Substitutions in an antibody Fv directed at a cupin domain-containing protein

The target is a cupin domain-containing protein, or possibly one domain of it. The site is a patch of strands and adjoining loops that mixes acidic and basic side chains with small nonpolar ones.

Target sequence: MAAIGNPLSKTTATPNVNAVDAREIPELDPQPRDADGHGYVDFLASDKLSVGLAVWPRGATDHQRPHSEDEVYYVIEGRGTIRVADEDRLVQPGSLIFVGAGVEHRFHDIEDDLRVLVFWAPPHATRS

Starting Fv: VH: QVQLVQSGAEVKKPGASVKVSCKAFGYTSTTKIMHWVRQAPGQGLEWVGWISLDDGEINYAQKFQGRVTMTRDTSISTAYMELSRLRSDDTAVYYCARREIDELTDERKMYWGQGTMVTVSS VL: DIQMTQSPSSVSASVGDRVTIACRASQSVNNYLNWYQQRPGKAPQLLIYAASTLRSGVPSRFSGSGSGTDFTLTINSLQPEDFATYYCQQSFFLTSTFGGGTKLEIK

Folding the sequences together gives this model.
């Protein structure tokens, strides 16, 4: 229905401020999965932020490298530990963790399958 | 609460090695990182490195690469720092230190060992 | 390893004065910057972490500010127990670095 509405888009100069953009997190299934069973999907973006969903199965190794974006993790399910810089903290459902741009971080000692919302500012992109 | 108890003072000659131990007592949090920091008499703090007590991951300051070895023995809750090819400017108090995070409040608590004086003299 | 530069290296001040100590990193450390107080003969004590968050039990006359490369520790209305040496430390990189220290002396 392109003629009726003006959906929000990164290529659009005038965003549709009246449009609801809602997602149901339980229906998302991050694909593809790597050899450790890790998956990630970006599912919401604007020119200022993006949101994705990451999964790590129990016992997975988190191979991520520092990012140029600030990140916020919100743990939906699972248990484990996050290392950010030189600090470890247990995570569980409801944990919210800020990770500053460029800092080393990883989940480790993943005790139960992790399902984690990831908020990025600026938007997560291959170029930045 | 955590208490860190270090091995006693050492006097060494140039060219020798020293191994300092740091034993942890009491309740510990999830944080497994043990830092080593030294301070020469009348001088500032100098970070030597850290070791992760769970998996043995290490990170050393570039100045100490090739001369420092950090190890741990999780069965007795003890970390070690060994410094080799000692010279007179290695004379310092060597501290182990641990930062604990309260999971309810996100408060940081810092625990230091009592320090181990290492004197290198000819 | 990055360089952490503190200034001044020493400062003389009176009880009741306001003192500002600067710390500059050679590269951005975001907000991963700690401040320590060390009294003579004692191990250092953490005052501030994440650039501006006071550790529990630290008096509110201490404050930290800054991000990236430039950071400030401010002590308002100095008290006799504040005469000590202060260090910044970056914990952003895997290899941490202390500043050279600032000795705060009674005038």
């Amino acid at each position: 229905m392109a003629a009726i509405g003006n959906p929000l888009s990164k290529t659009t100069a005038t965003p549709n401020v009246n449009a609801v953009d809602a997602r149901e997190i339980p229906e998302l299934d991050p694909q593809p999965r790597d050899a450790d069973g890790h998956g990630y999907v970006d599912f919401l973006a604007s020119d200022k932020l993006s949101v994705g969903l990451a999964v790590w199965p129990r016992g997975a190794t988190d191979h991520q490298r520092p990012h140029s974006e600030d990140e916020v993790y919100y743990v939906i399910e699972g248990r484990g530990t996050i290392r950010v810089a030189d600090e470890d903290r247990l995570v569980q459902p409801g944990s919210l963790i800020f990770v500053g741009a460029g800092v080393e971080h990883r989940f480790h000692d993943i005790e139960d399958d992790l399902r984690v919302l990831v908020f990025w500012a600026p938007p997560h992109a291959t170029r930045s | 609460q955590v208490q860190l108890v270090q091995s006693g003072a050492e006097v060494k000659k140039p060219g020798a090695s020293v191994k300092v131990s740091c034993k942890a007592f009491g309740y510990t949090s999830t944080t497994k990182i043990m830092h080593w920091v030294r301070q020469a008499p009348g001088q500032g703090l100098e970070w030597v490195g850290w070791i992760s007590l769970d998996d043995g991951e290490i990170n050393y300051a570039q100045k100490f690469q090739g001369r420092v070895t950090m190890t741990r023995d999780t069965s007795i809750s003890t970390a070690y720092m060994e410094l080799s090819r000692l010279r007179s400017d290695d004379t310092a108090v060597y501290y182990c230190a641990r930062r604990e995070i309260d999971e309810l409040t996100d408060e940081r608590k810092m625990y230091w060992g009592q320090g181990t004086m290492v004197t290198v003299s000819s | 390893d990055i360089q952490m530069t503190q200034s001044p290296s020493s400062v003389s001040a009176s009880v009741g004065d306001r003192v500002t100590i600067a710390c500059r990193a050679s590269q951005s450390v975001n907000n991963y910057l700690n401040w320590y107080q060390q009294r003579p003969g004692k191990a250092p004590q953490l005052l501030i972490y994440a650039a501006s968050t006071l550790r529990s039990g630290v008096p509110s006359r201490f404050s930290g500010s800054g991000s990236g490369t430039d950071f400030t520790l401010t002590i308002n209305s100095l008290q006799p127990e504040d005469f000590a040496t202060y260090y910044c430390q970056q914990s952003f990189f895997l290899t941490s670095t202390f500043g050279g220290g600032t000795k705060l002396e009674i005038k």

The site comprises target residues Arg83 to Leu90 and Gly100 to Glu104, together with Arg106, His108 and Asp109. Binder residues are labelled VH or VL, and unlabelled residues belong to the target. Numbering is sequential along each chain and follows no antibody scheme. All structures are computer models, and every effect on binding is predicted from them rather than measured. Each round is compared with the working design, the best variant up to that point, which is initially the starting Fv.

Round 1 tests VH D106Y, replacing a CDR-H3 aspartate that forms a salt bridge with Arg89. The substitution probably impairs binding, according to the prediction, and is not kept. The variant cannot be placed reliably on the target, so its contacts are unknown. A likely cost is the lost charge pairing, which a bulky, neutral tyrosine cannot supply.

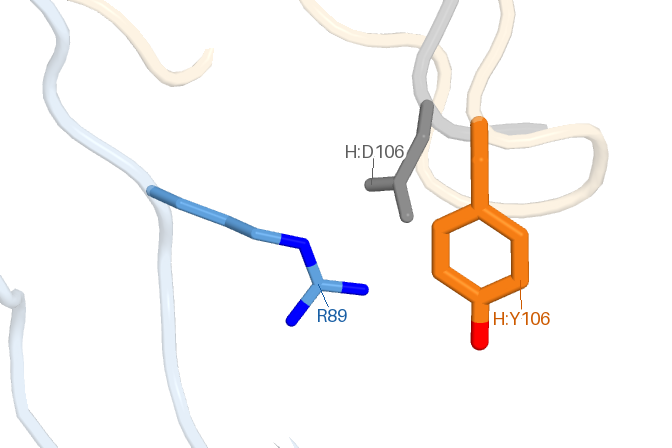
VH D106Y beside Arg89, with the old side chain in gray, the new one in orange and target residues in blue. Each close-up shows one of several predicted models, with close polar atoms joined by dashes; only those that persist from model to model count as bonds in the text.

Round 2 tests VH S52R+D106Y. VH Ser52 in CDR-H2 hydrogen-bonds to Arg83, and VH Asp106 pairs with Arg89. In short, predicted binding is far worse, and the pair is dropped. No dependable binding geometry emerges. Because the decline exceeds that of VH D106Y alone, the arginine appears to add harm of its own, plausibly by bringing bulk and positive charge up against Arg83.

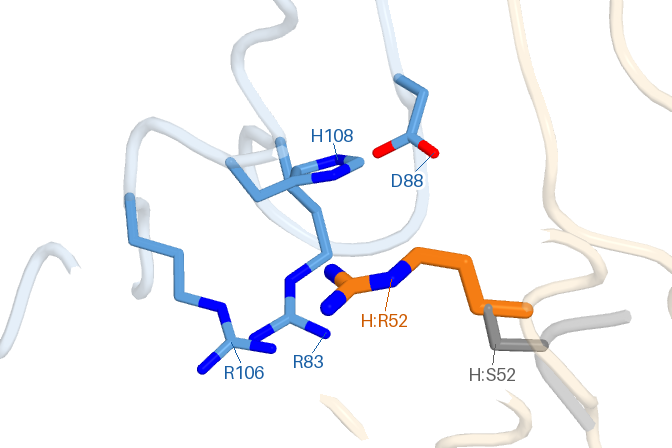
VH S52R with target residues Arg83, Asp88, Arg106 and His108.

Round 3 tests VL F92I in CDR-L3, where the phenylalanine lies against the loop residues Ala101, Gly102 and Val103. Relative to the working design, the variant is predicted to be a roughly equivalent binder, and it is not adopted. Isoleucine reaches only Val103, and VL Tyr32 loses its contacts with Gly100. Meanwhile VH Ile101 meets Arg89, and VH Glu103 trades contact with Leu90 for a salt bridge to Arg89. These gains may offset the smaller footprint on the loop.

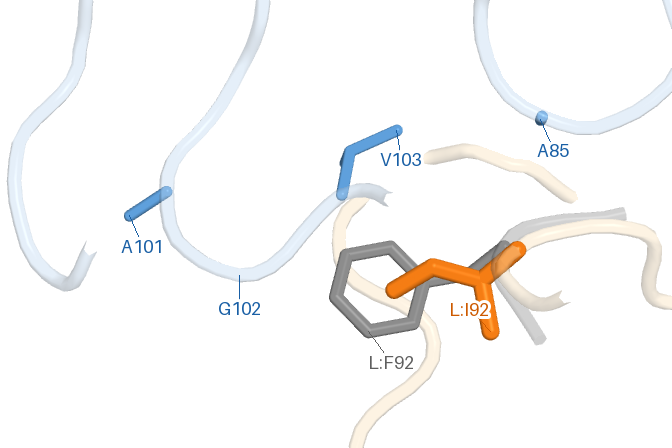
VL F92I with target residues Ala85, Ala101, Gly102 and Val103.

Round 4 tests VL F92R, exchanging the same ring on Ala101 to Val103 for a long, charged side chain. This leaves the modelled hold on the target about as it was, and phenylalanine stays. The arginine rests on Gly102 and hydrogen-bonds to the Ala101 backbone. Again VL Tyr32 releases Gly100 while CDR-H3 gains contact with Arg89. In this background, a polar bond and shifts elsewhere seem able to stand in for the ring.

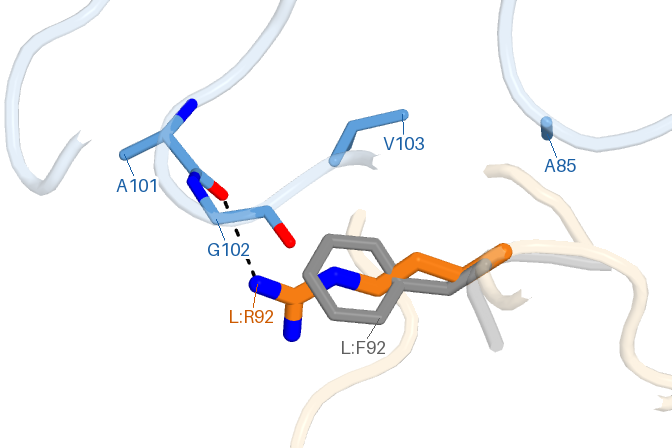
VL F92R with target residues Ala85, Ala101, Gly102 and Val103.

Round 5 tests VH I33Y in CDR-H1, where the isoleucine sits against Arg83 and Asp86. The substitution is expected to impair binding severely and is rejected. Modelling gives no trustworthy arrangement of the complex. One reasonable inference is that a compact aliphatic group fits here, whereas tyrosine crowds two target residues that other binder side chains also engage.

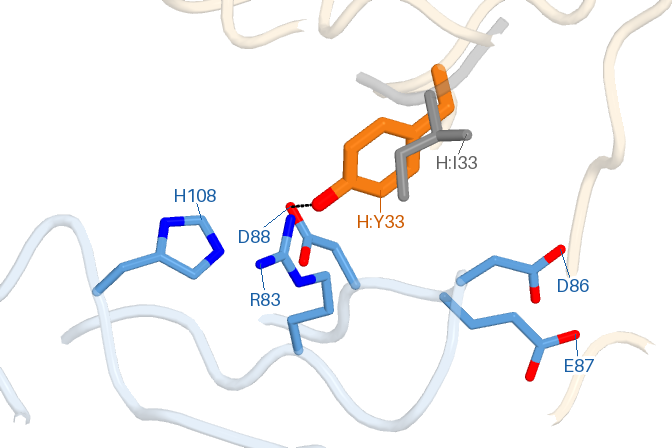
VH I33Y with target residues Arg83, Asp86, Glu87, Asp88 and His108.

Round 6 tests VH R108H, at a CDR-H3 arginine that forms a salt bridge with Glu87. The computed verdict is much worse, so arginine is retained. The position of the variant on the target is uncertain. Histidine is shorter and mostly uncharged at neutral pH, so it probably lacks both the reach and the charge to pair with Glu87.

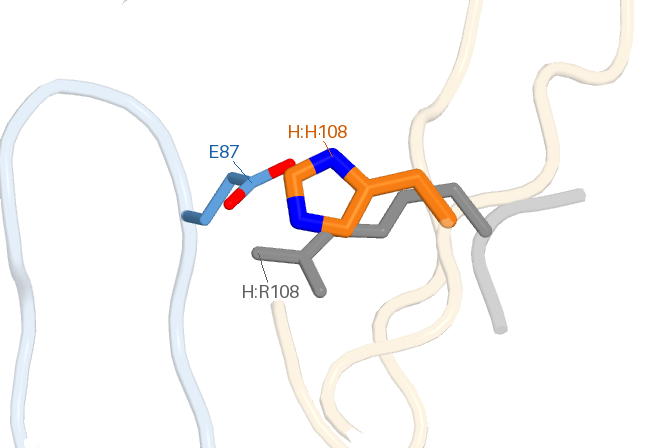
VH R108H near Glu87, with the variant superimposed on the pose of the earlier design.

Round 7 tests VL Y32S in CDR-L1. The tyrosine contacts Val84, Gly100 and Val103 and hydrogen-bonds to the Gly100 backbone. Compared with the working design, this makes the Fv a poorer binder in the prediction, and it is set aside. Although the modelled complex is too uncertain to inspect, serine is presumably too small to cover the nonpolar surface beneath the ring.

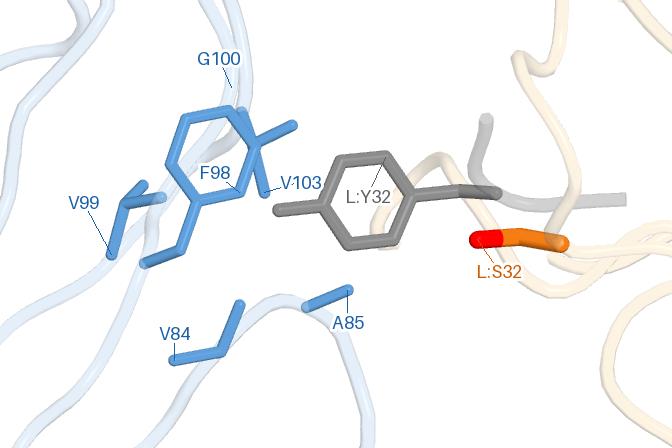
VL Y32S with target residues Val84, Ala85, Phe98, Val99, Gly100 and Val103.

Round 8 tests VH T31V, at a CDR-H1 threonine that hydrogen-bonds to the Asp88 backbone. The predicted grip on the target is essentially unchanged, and the substitution is not carried forward. Valine has a similar shape but no hydroxyl, and it makes no persistent target contact. Either the threonine's bond contributes little, or a new contact between VH Ile101 and Arg89 makes up for it.

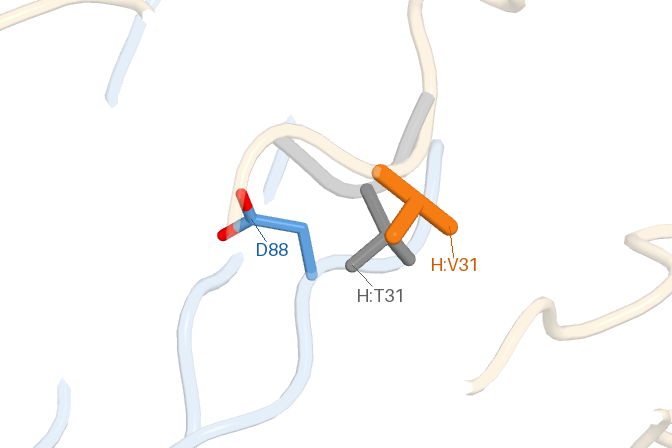
VH T31V with target residue Asp88.

Round 9 tests VH T31N, putting an amide in place of the hydroxyl that bonds to the Asp88 backbone. The substitution is predicted to improve binding and enters the working design. Asparagine keeps the backbone bond and also leans against Glu87. Elsewhere, VH Asp55 gains a salt bridge with Arg83 and VH Ile101 contacts Arg89. The latter contact also appears with valine, so the added interactions with Glu87 and Arg83 are the likelier explanation.

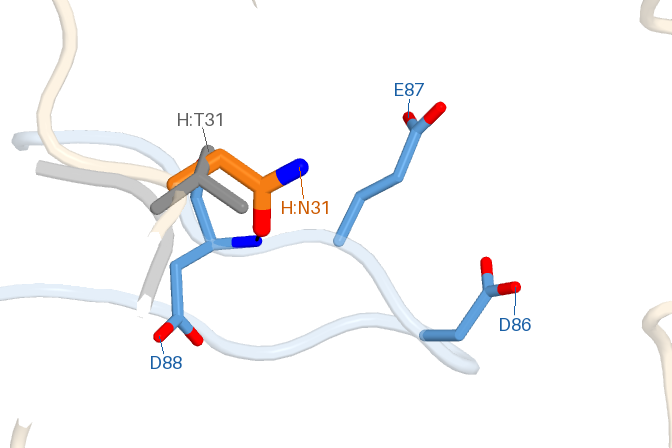
VH T31N with target residues Asp86, Glu87 and Asp88.

Round 10 tests VH D54S in CDR-H2. In the working design this aspartate lies close to Asp88 and Asp109. In a word, predicted binding is better, and the serine is kept. It only grazes Arg83, Asp88, His108 and Asp109, and VH Glu103 loses a backbone hydrogen bond to Arg89. With no firm contact added, the benefit probably comes from relieving repulsion between neighboring carboxylates.

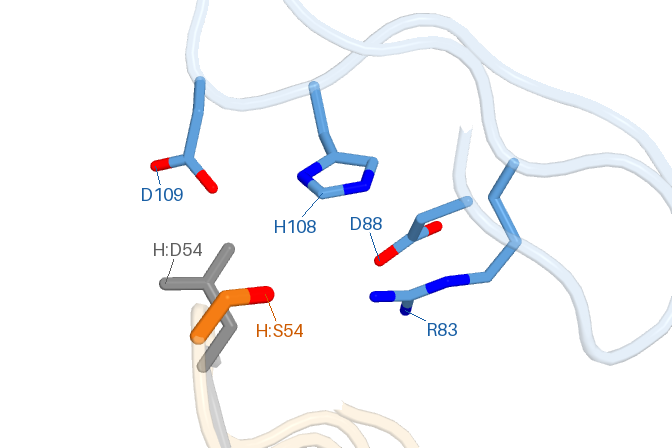
VH D54S with target residues Arg83, Asp88, His108 and Asp109.

Round 11 tests VL F92I on the design carrying VH T31N+D54S, where the phenylalanine covers Gly102 and Val103. Against this working design, the variant is computed to be a poorer binder and is discarded. Isoleucine merely brushes Ala85 and Glu104. New contacts of VH Asp55 with His108 and of VL Phe93 with Glu104 apparently do not replace the lost packing. The contrast with round 3 suggests that tolerance at this position depends on the rest of the interface.

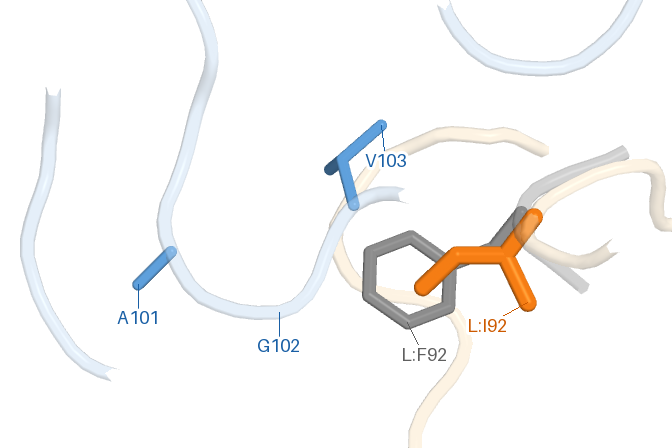
VL F92I with target residues Ala101, Gly102 and Val103.

Round 12 tests VH R99K+E103K, both in CDR-H3. VH Arg99 forms salt bridges with Asp86 and Glu87, while VH Glu103 lies against Arg89 and pairs with its charge. Together the substitutions tighten the modelled hold on the target, and both are carried forward. VH Lys99 preserves both salt bridges, whereas VH Lys103 has no lasting target contact. VH Thr30 exchanges its packing against Asp88 and Arg89 for a hydrogen bond to the Asp88 backbone and contact with Leu90. The contacts do not clearly explain a gain that comes despite a lost salt bridge, and neither substitution can be credited alone.

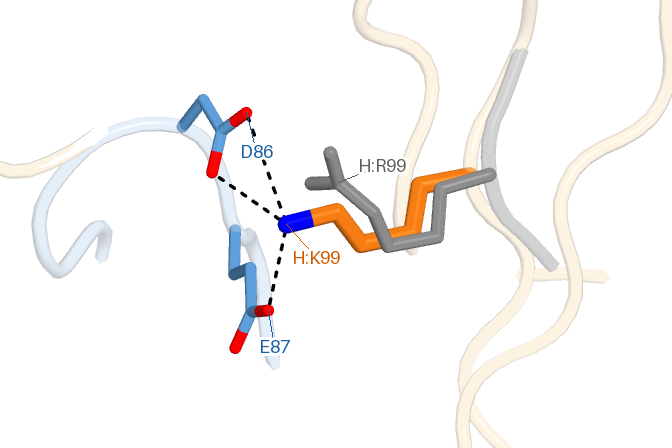
VH R99K with target residues Asp86 and Glu87.

Round 13 tests VH E57D+VL L94W. VH Glu57 in CDR-H2 pairs with Arg83 and Arg106, and VL Leu94 in CDR-L3 touches Glu104. The predicted effect is best summed up as neutral, and neither is adopted. The aspartate retains both salt bridges. The tryptophan spreads over Arg83, Ala85, Glu104, His105 and Arg106, with hydrogen bonds to Ala85 and Glu104. Its wider footprint may be offset by the cost of fitting a large ring or shortening the acid, but the paired test cannot separate these effects.

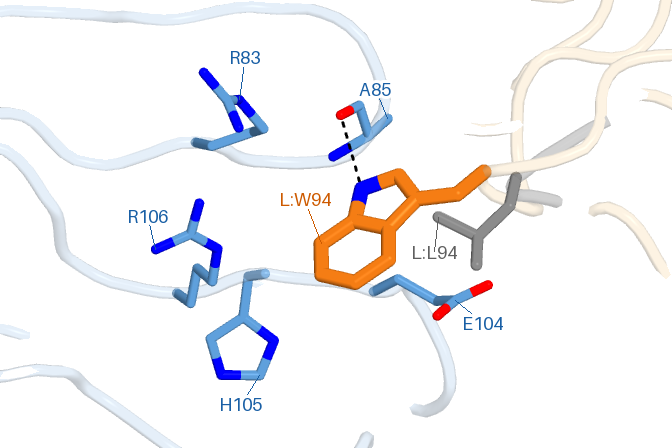
VL L94W with target residues Arg83, Ala85, Glu104, His105 and Arg106.

Round 14 tests VL Y32P, at a tyrosine that now rests on Ala85 and Val103. Relative to the working design, the Fv is expected to be a weaker binder, so tyrosine remains. Proline makes no stable contact with the target, and VH Asp55 ends up near the like-charged Asp109. As with serine, loss of the ring's packing is the probable cause, and proline may also distort CDR-L1.

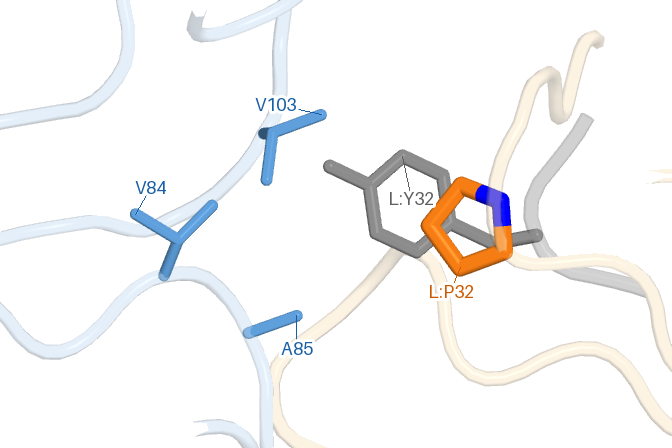
VL Y32P with target residues Val84, Ala85 and Val103.

Round 15 tests VL F92I with VH R99K+E103K now also present, the phenylalanine still lying on Gly102 and Val103. The substitution leaves the predicted hold looser and is not kept. Isoleucine retains only Val103, VH Thr30 loses its bond to the Asp88 backbone, and VH Asp55 approaches Asp109. Reduced coverage of the loop, without the gains at Arg89 seen in round 3, may account for the decline.

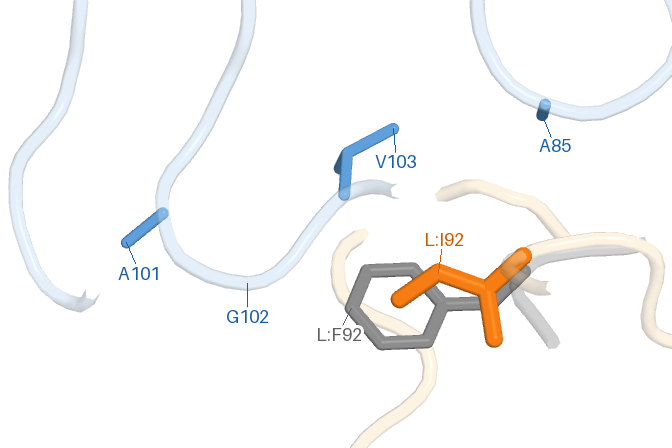
VL F92I with target residues Ala85, Ala101, Gly102 and Val103.

The highest-ranked variant of the series is the working design from round 12, carrying VH T31N+D54S+R99K+E103K and an unchanged VL. It is predicted to bind far better than the starting Fv, and its interface is modelled with confidence.

Final Fv: VH: QVQLVQSGAEVKKPGASVKVSCKAFGYTSTNKIMHWVRQAPGQGLEWVGWISLSDGEINYAQKFQGRVTMTRDTSISTAYMELSRLRSDDTAVYYCARKEIDKLTDERKMYWGQGTMVTVSS VL: DIQMTQSPSSVSASVGDRVTIACRASQSVNNYLNWYQQRPGKAPQLLIYAASTLRSGVPSRFSGSGSGTDFTLTINSLQPEDFATYYCQQSFFLTSTFGGGTKLEIK

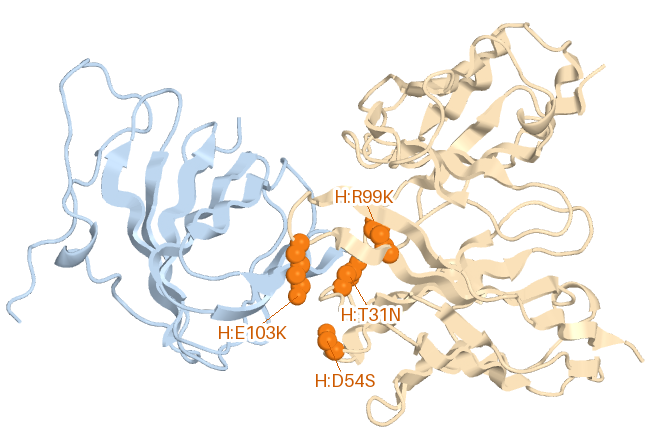
The whole final complex, with the target in pale blue, the binder in pale orange and the side chains that differ from the start as orange spheres.

Overall, the predictions favor a binder that matches the target's charges locally. Acidic side chains at VH 55 and VH 57 meet Arg83 and Arg106, and VH Asp106 meets Arg89. Basic side chains face the acidic residues, with lysine at VH 99 engaging Asp86 and Glu87 and arginine at VH 108 engaging Glu87. Around these pairs, VH His35 and VH Trp50 contact Asp86, and the favored choices are a compact isoleucine at VH 33, a small serine at VH 52 and a hydrogen-bonding asparagine at VH 31. On the nonpolar patch around Val103, the predictions favor aromatic rings at VL 32 and VL 92, although the latter is replaceable in the starting background.

The predictions argue against an acid at VH 54 beside Asp88 and Asp109, a bulky ring at VH 33, an arginine at VH 52, and loss of the charge at VH 106 or VH 108. Not every contact needs to be kept or enlarged: the best variant does without a salt bridge from VH 103, and tryptophan at VL 94 brings no predicted gain in the combination tested.